Fitting a nanobody to an acidic loop on a sugar hydrolase

A glutamate sits in a surface loop of our target, a sugar hydrolase from Actinomycetes, with an aspartate a few residues along. This acidic patch is where our binder, a nanobody, is modelled to land. Nothing here is measured: both the structures and the effects of each swap are computed.

The target: MLTSPARHVVAAALALASLGATSTPSAASHAQPRAVLAADGLPSAQDLLDAAQSCRRVSHGTFRASLPGHADVPVCRAGNAYVWRSSMSIDCDGRTAAQCSRSTDGDAFAPETAVDQSDGRPFNAATTPYVVLPRPDNPTWSYRDAGISPGDVAAVIYNGHVEYAVFADVGPRQQIGEASYATAAALGIDPDPSNGGTRGDVTYVLFPHTRPNPVESHYQAVQRGRAAAALLVSR

The starting nanobody: EVQLVESGGGLVQPGGSLTLSCAASGFTDSITRMAWYRQAPGKKRELVAYITSGGITKYMKSVKGRFTISRDNAKNSVYLQMNSLRAEDTAVYYCAARVPLLPDSYWGQGTLVTVSS

In silico complex, binder last:
Amino acid sequence: MLTSPARHVVAAALALASLGATSTPSAASHAQPRAVLAADGLPSAQDLLDAAQSCRRVSHGTFRASLPGHADVPVCRAGNAYVWRSSMSIDCDGRTAAQCSRSTDGDAFAPETAVDQSDGRPFNAATTPYVVLPRPDNPTWSYRDAGISPGDVAAVIYNGHVEYAVFADVGPRQQIGEASYATAAALGIDPDPSNGGTRGDVTYVLFPHTRPNPVESHYQAVQRGRAAAALLVSR
Amino acid sequence: EVQLVESGGGLVQPGGSLTLSCAASGFTDSITRMAWYRQAPGKKRELVAYITSGGITKYMKSVKGRFTISRDNAKNSVYLQMNSLRAEDTAVYYCAARVPLLPDSYWGQGTLVTVSS
Repeated sequence: MLTSPARHVVAAALALASLGATSTPSAASHAQPRAVLAADGLPSAQDLLDAAQSCRRVSHGTFRASLPGHADVPVCRAGNAYVWRSSMSIDCDGRTAAQCSRSTDGDAFAPETAVDQSDGRPFNAATTPYVVLPRPDNPTWSYRDAGISPGDVAAVIYNGHVEYAVFADVGPRQQIGEASYATAAALGIDPDPSNGGTRGDVTYVLFPHTRPNPVESHYQAVQRGRAAAALLVSR
Repeated sequence: EVQLVESGGGLVQPGGSLTLSCAASGFTDSITRMAWYRQAPGKKRELVAYITSGGITKYMKSVKGRFTISRDNAKNSVYLQMNSLRAEDTAVYYCAARVPLLPDSYWGQGTLVTVSS
């Protein structure tokens, strides 16, 4: 209705000439060769895998990819991002849908997600890509201590495909490698909550401070995720 | 200090009715969703119903048509009208509230509902 853009930007005329002079001798005086972005300027799956390969372990121990399962998944850090390689177990929690209900998932179905949409409803696992993090009160790695907030975006990479998914649910203390039905479907992973998923070769790259507005907007998740991925790839 | 205070629990005969109330105080953020959960002895806590600040409701299957959740946003209060009560509705009922983008709910201490002749 009142459509005039209020673009009265108060130009903070703080002329800080110190921008280029803060070259503290940061660790690497010469970064590794930057990956070449795809022709359209969007990071490819391979660009992300390459950028994530040089990461430093930050977890105290390892998570399980599944329950039960072997505890062999560390969390590491590449640039500002957190990275893990795991399976994908299908999380179908949240709003009831044909694909995600007590009928399809039995007693494992929970009618809510840990994070609500901006309208107060749970996320819809069948339609919204999201990832699941371990409960933060675990001894291995806490998203809370890492400065990750609900809604922050992960790039999820599988078999040459990339999907961007928000952090919207919390799972067991000992497991990392869960994602929504919609995430699996977008990556060509069988999204069936009972028999689907994949046992490995899924790379998760989680970017702090990337929450969409509104948090359930997949369009915004892709926009913010791609921007963060481009920064990671060109470091 | 954030508080959620339930009231209205008690002993009621099968087929009877009860109204549970929950008043929320001390919140600085808006409450996006208020809900009732219940836990019977030896069972997992389960969501009974929720209501958003915009009035969107959801009910568990076994209570749909018998229970009605309502909310007074100005008072930060939520109500559960329970009609046609059955023995299996016996549980401790908990009020819960969520604020934007916080994965944990705030919880009340619970109020006991016993349905027994």

Numbering runs sequentially along each chain, not by an antibody scheme. The target's glutamate is E112 and its aspartate is D116, and both form salt bridges with the nanobody's R33 and R98. Each mutant is compared with the parent, the best design so far, and a swap is kept only if it improves on that parent.

We begin with R98K, in the nanobody's CDR3 loop. Besides its salt bridges, R98 hydrogen-bonds to the target backbone at T113 and A114. Against the parent, predicted binding is weaker. The mutant has no reliable placement. Lysine keeps the charge, so the loss probably reflects arginine's broad guanidinium group, which can reach several partners at once.

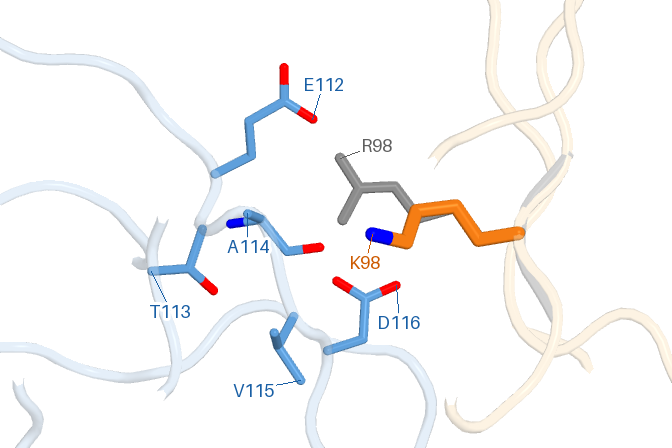
R98K near target residues E112 to D116, with the old side chain gray, the new one orange and the target's residues blue. The close-ups each come from a single predicted structure, whose polar contacts are dashed; some don't hold up in repeat predictions, and the text doesn't count them.

D29F changes a CDR1 aspartate that has no lasting contact with the target. Following this swap, modelled binding is sharply reduced. The binding position becomes uncertain, and the contacts don't explain why. An effect on the shape of CDR1 is one possibility.

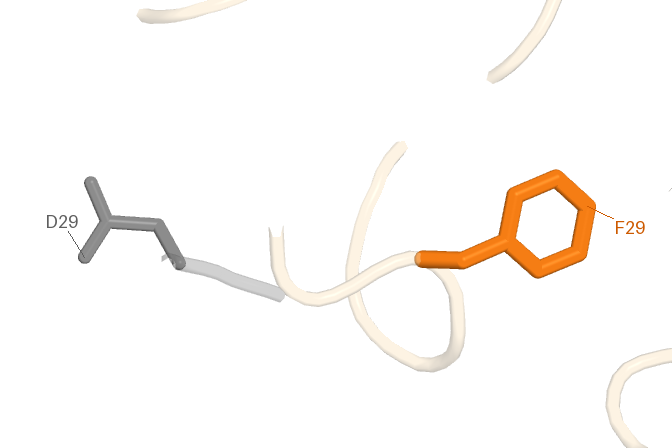
D29F, with no target residue near enough to draw.

P103G replaces a CDR3 proline resting against the target's A114 and P150. This mutant logs a worse prediction than the parent. No clear docking emerges, perhaps because glycine both removes a nonpolar side chain and loosens the loop.

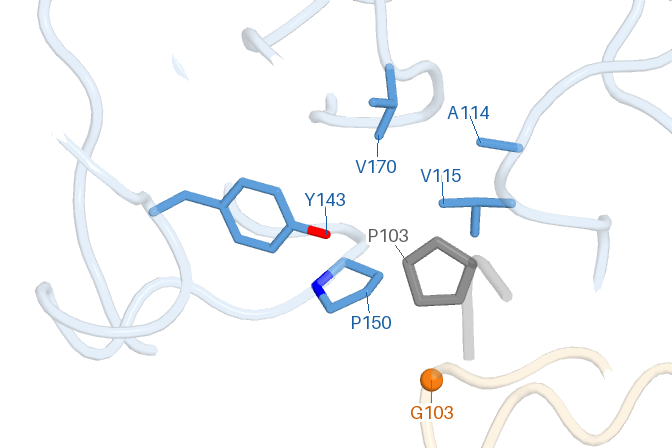
P103G beside target residues A114, V115, Y143, P150 and V170.

L101E alters a CDR3 leucine that lies against the target's R211 and V215. As for predicted binding, it suffers badly. The complex is left poorly defined. Glutamate might seem a natural partner for R211, but leucine likely supplies nonpolar packing that a carboxylate cannot.

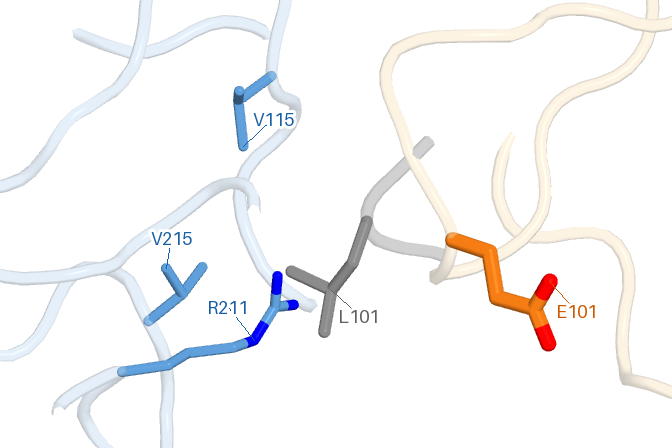
L101E with target residues V115, R211 and V215.

P103V returns to the proline beside the target's A114 and P150. Here's the deal with this mutant: it is predicted to bind better, and it becomes the parent. V103 sits against P150. Given the glycine result, a plausible reading is that this spot favors nonpolar bulk, which valine offers without proline's backbone restriction.

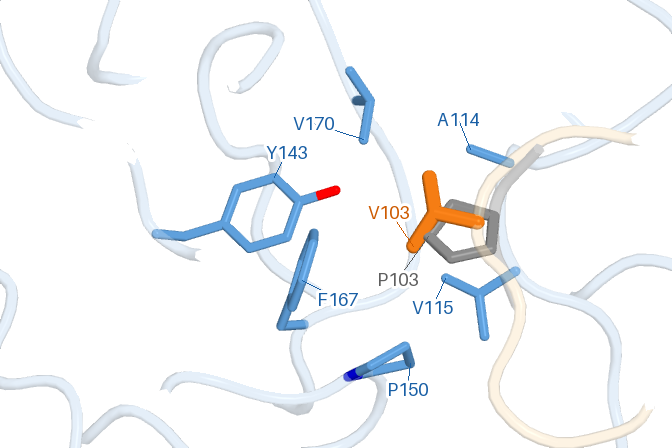
P103V among target residues A114, V115, Y143, P150, F167 and V170.

Y50H swaps the CDR2 tyrosine that leans on the target's P122. Next to the parent, which now carries V103, computed binding is far weaker. The nanobody cannot be placed with confidence. Aromatic rings often stack well on proline, and histidine's smaller, more polar ring may be a poor substitute.

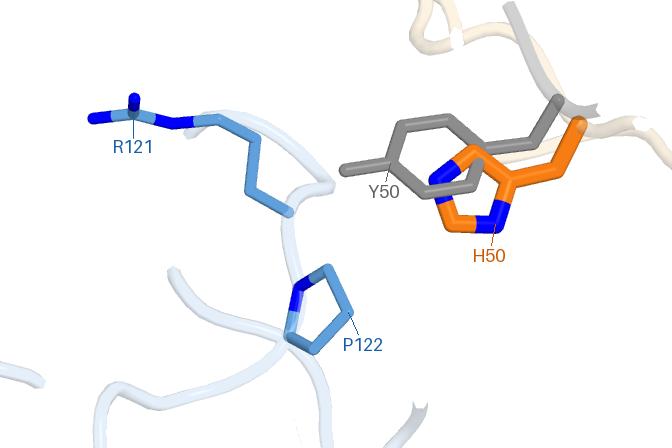
Y50H next to target residues R121 and P122.

Y50D trades the same tyrosine, with its contact to P122, for aspartate. After this swap, expected binding drops steeply. Again there is no dependable pose. Both results suggest that the target's proline is best covered by a broad, largely nonpolar face.

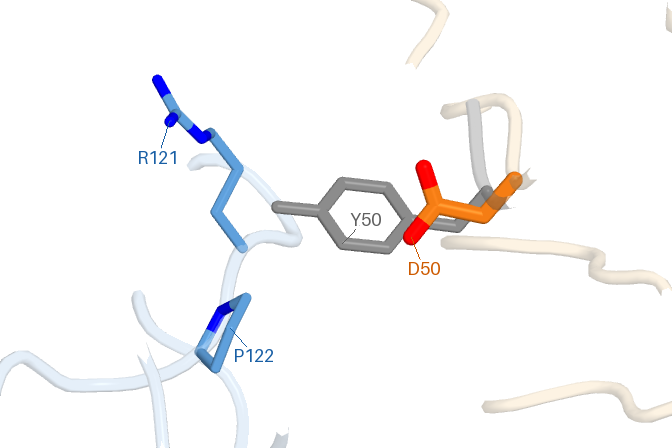
Y50D next to target residues R121 and P122.

R33Y replaces the CDR1 arginine that pairs with the target's E112 and D116. The prediction comes back worse than the parent's. The nanobody docks differently, with Y33 hydrogen-bonded to the target's Y181 and nestled against Y181, A185 and P191. Losing the salt bridges probably unseats it from the acidic loop.

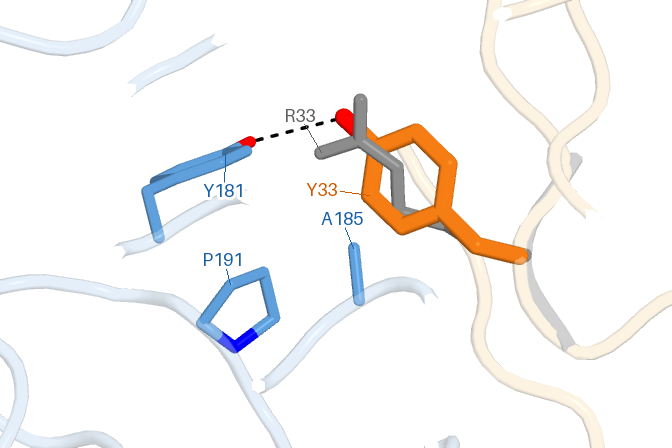
R33Y in the new pose, with target residues Y181, A185 and P191.

K58L changes a CDR2 lysine that hydrogen-bonds to the target's T96 in the starting design but only grazes it in the current parent. In this case, predicted binding improves, and L58 joins V103 in the parent. The leucine makes no consistent target contact, so any benefit may come from removing the lysine.

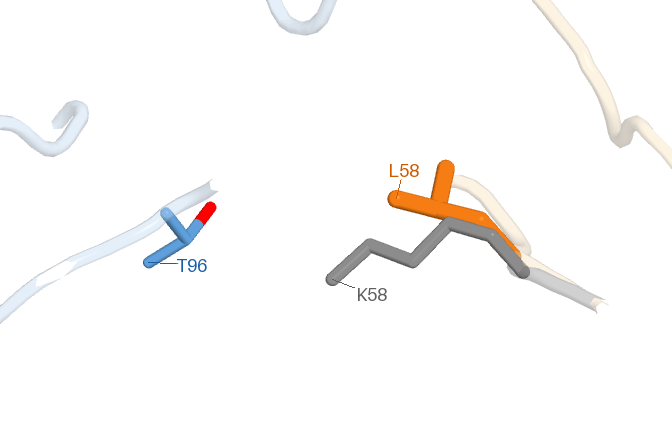
K58L near target residue T96.

V103P puts proline back in place of the valine touching the target's P150. The upshot is that this mutant is expected to bind much worse. P103 touches A114 and P150, while the nanobody's R98 loses its packing against the target's D116. Proline's rigidity may disturb the rest of CDR3, a cost that its local contacts would not reveal.

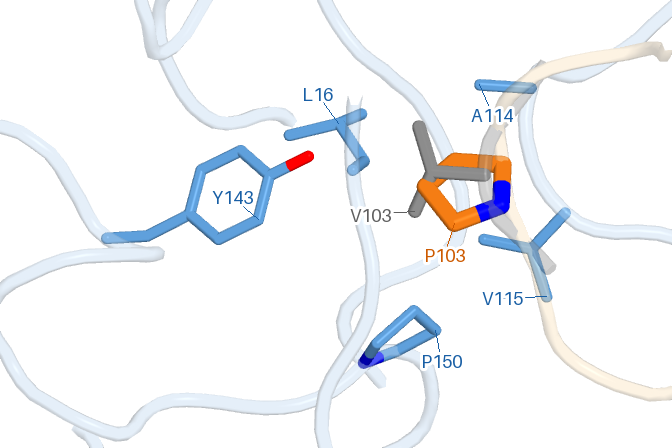
V103P with target residues L16, A114, V115, Y143 and P150.

R33I revisits the arginine that bridges to the target's E112 and D116 and, in this parent, also rests on G120. Compared with the parent, modelled binding is far weaker. No convincing complex forms, presumably because isoleucine has neither the reach nor the charge to engage the acids.

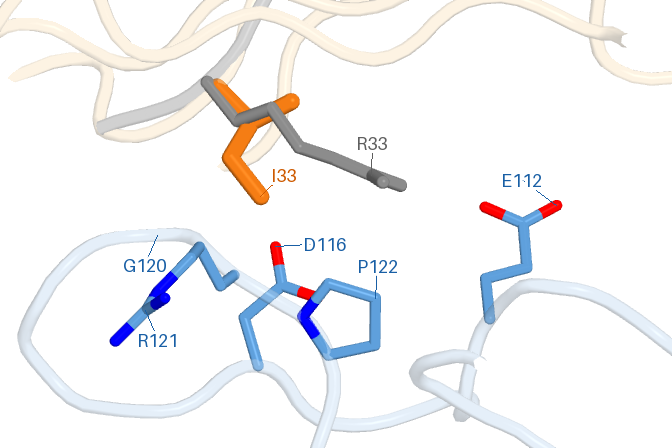
R33I with target residues E112, D116, G120, R121 and P122.

R33D reverses the charge of that same salt-bridging arginine. Following the swap, predicted binding is greatly reduced. The placement is unresolved, and aspartate would likely repel E112 and D116. Aromatic, aliphatic and acidic replacements all fall short here, which points to the lost salt bridges as the shared cause.

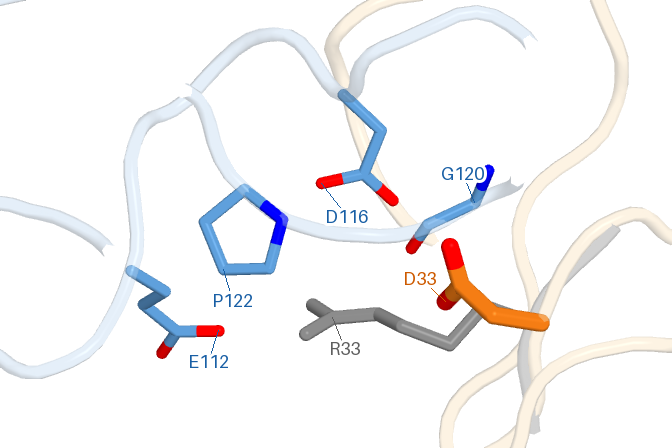
R33D with target residues E112, D116, G120 and P122.

T32R enlarges the neighboring CDR1 threonine, which just brushes the target's D119 and G120. It registers a far worse prediction than the parent. R32 hydrogen-bonds to the backbone of the target's S118 and presses against S118 and G120. Those contacts don't account for the decline, though fitting in the longer side chain may strain the interface.

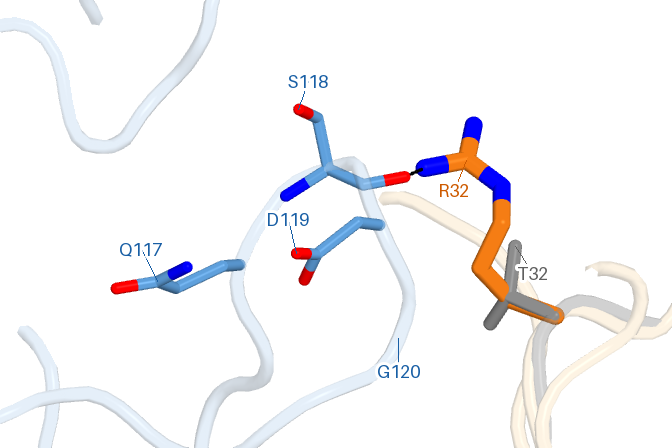
T32R alongside target residues Q117 to G120.

R98T shortens the CDR3 arginine, which in this parent pairs with the target's E112 and D116 and hydrogen-bonds to the T113 backbone. Here, computed binding suffers heavily. The nanobody's position is left in doubt. With lysine also falling short, the site seems to favor arginine's shape as well as its charge.

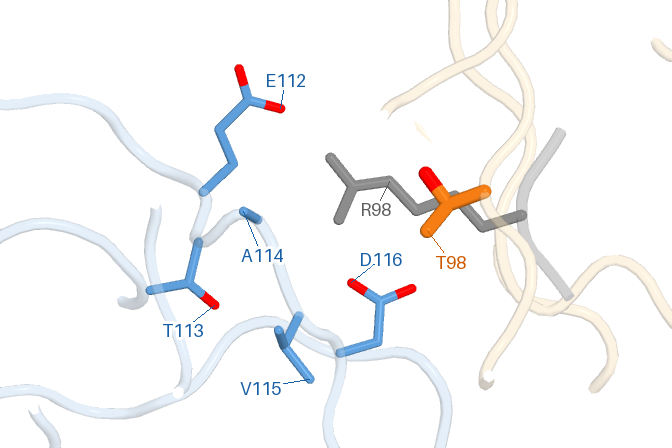
R98T facing target residues E112 to D116.

T52E changes a CDR2 threonine tucked against the target's G120. The story with this mutant is that it is predicted to bind much worse. E52 lies against the target's R121 instead. The nanobody's R33 gains packing with E112 and P122, and its Y50 with E112, but its Y37, I56 and R98 lose theirs with E112, R121 and D116 respectively. The longer, charged side chain appears to shift the whole fit.

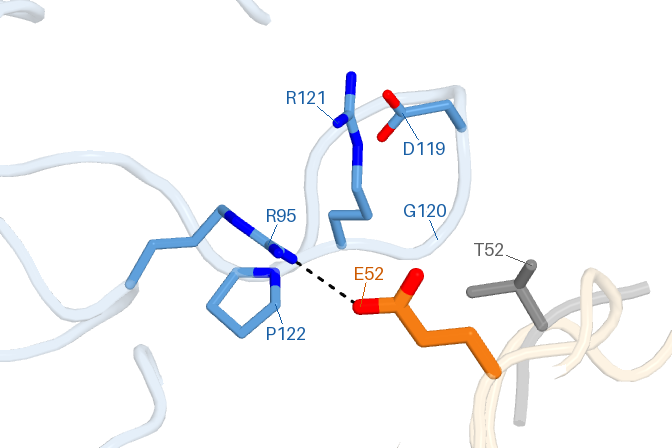
T52E with target residues R95 and D119 to P122.

L58D puts aspartate in place of the CDR2 leucine, which has no stable contact with the target. Against the parent, predicted binding is stronger, and the swap is kept. D58 has no stable contact either, so direct interactions don't explain the gain. The progression from lysine to leucine to aspartate hints at a longer-range preference for negative charge.

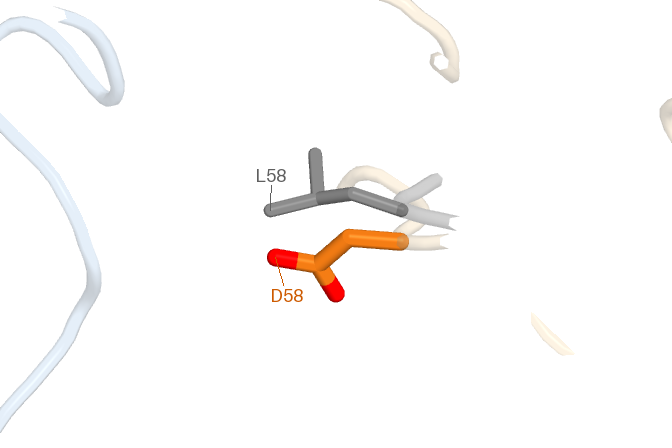
L58D, with no target residue near enough to draw.

The best design of the series therefore carries P103V and K58D relative to the start, and is predicted to bind far better, with a confidently modelled interface.

Its sequence: EVQLVESGGGLVQPGGSLTLSCAASGFTDSITRMAWYRQAPGKKRELVAYITSGGITDYMKSVKGRFTISRDNAKNSVYLQMNSLRAEDTAVYYCAARVPLLVDSYWGQGTLVTVSS

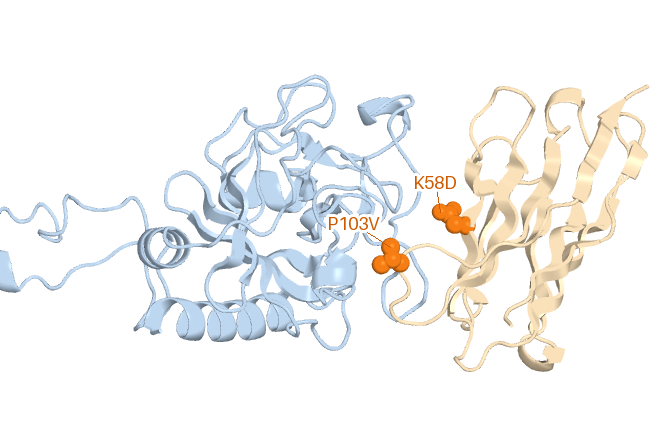
The final complex, with the target pale blue, the nanobody pale orange and the side chains from K58D and P103V as orange spheres.

So what does this target want? The predictions favor arginines at binder positions 33 and 98, both paired with the target's E112 and D116. Around that charged center they favor tyrosine at 50 against the target's P122, leucine at 101 against R211, and valine over proline or glycine at 103 against P150. The framework's Y37 and L47 also touch E112, though no swap tests them.

The predictions argue against replacing either arginine, giving up the tyrosine at 50, putting an acid at 101, or trading the compact threonines at 32 and 52 for long, charged side chains near the target's G120. They also favor aspartate at 29 and 58 over the alternatives tried, so positions without steady target contacts deserve attention too.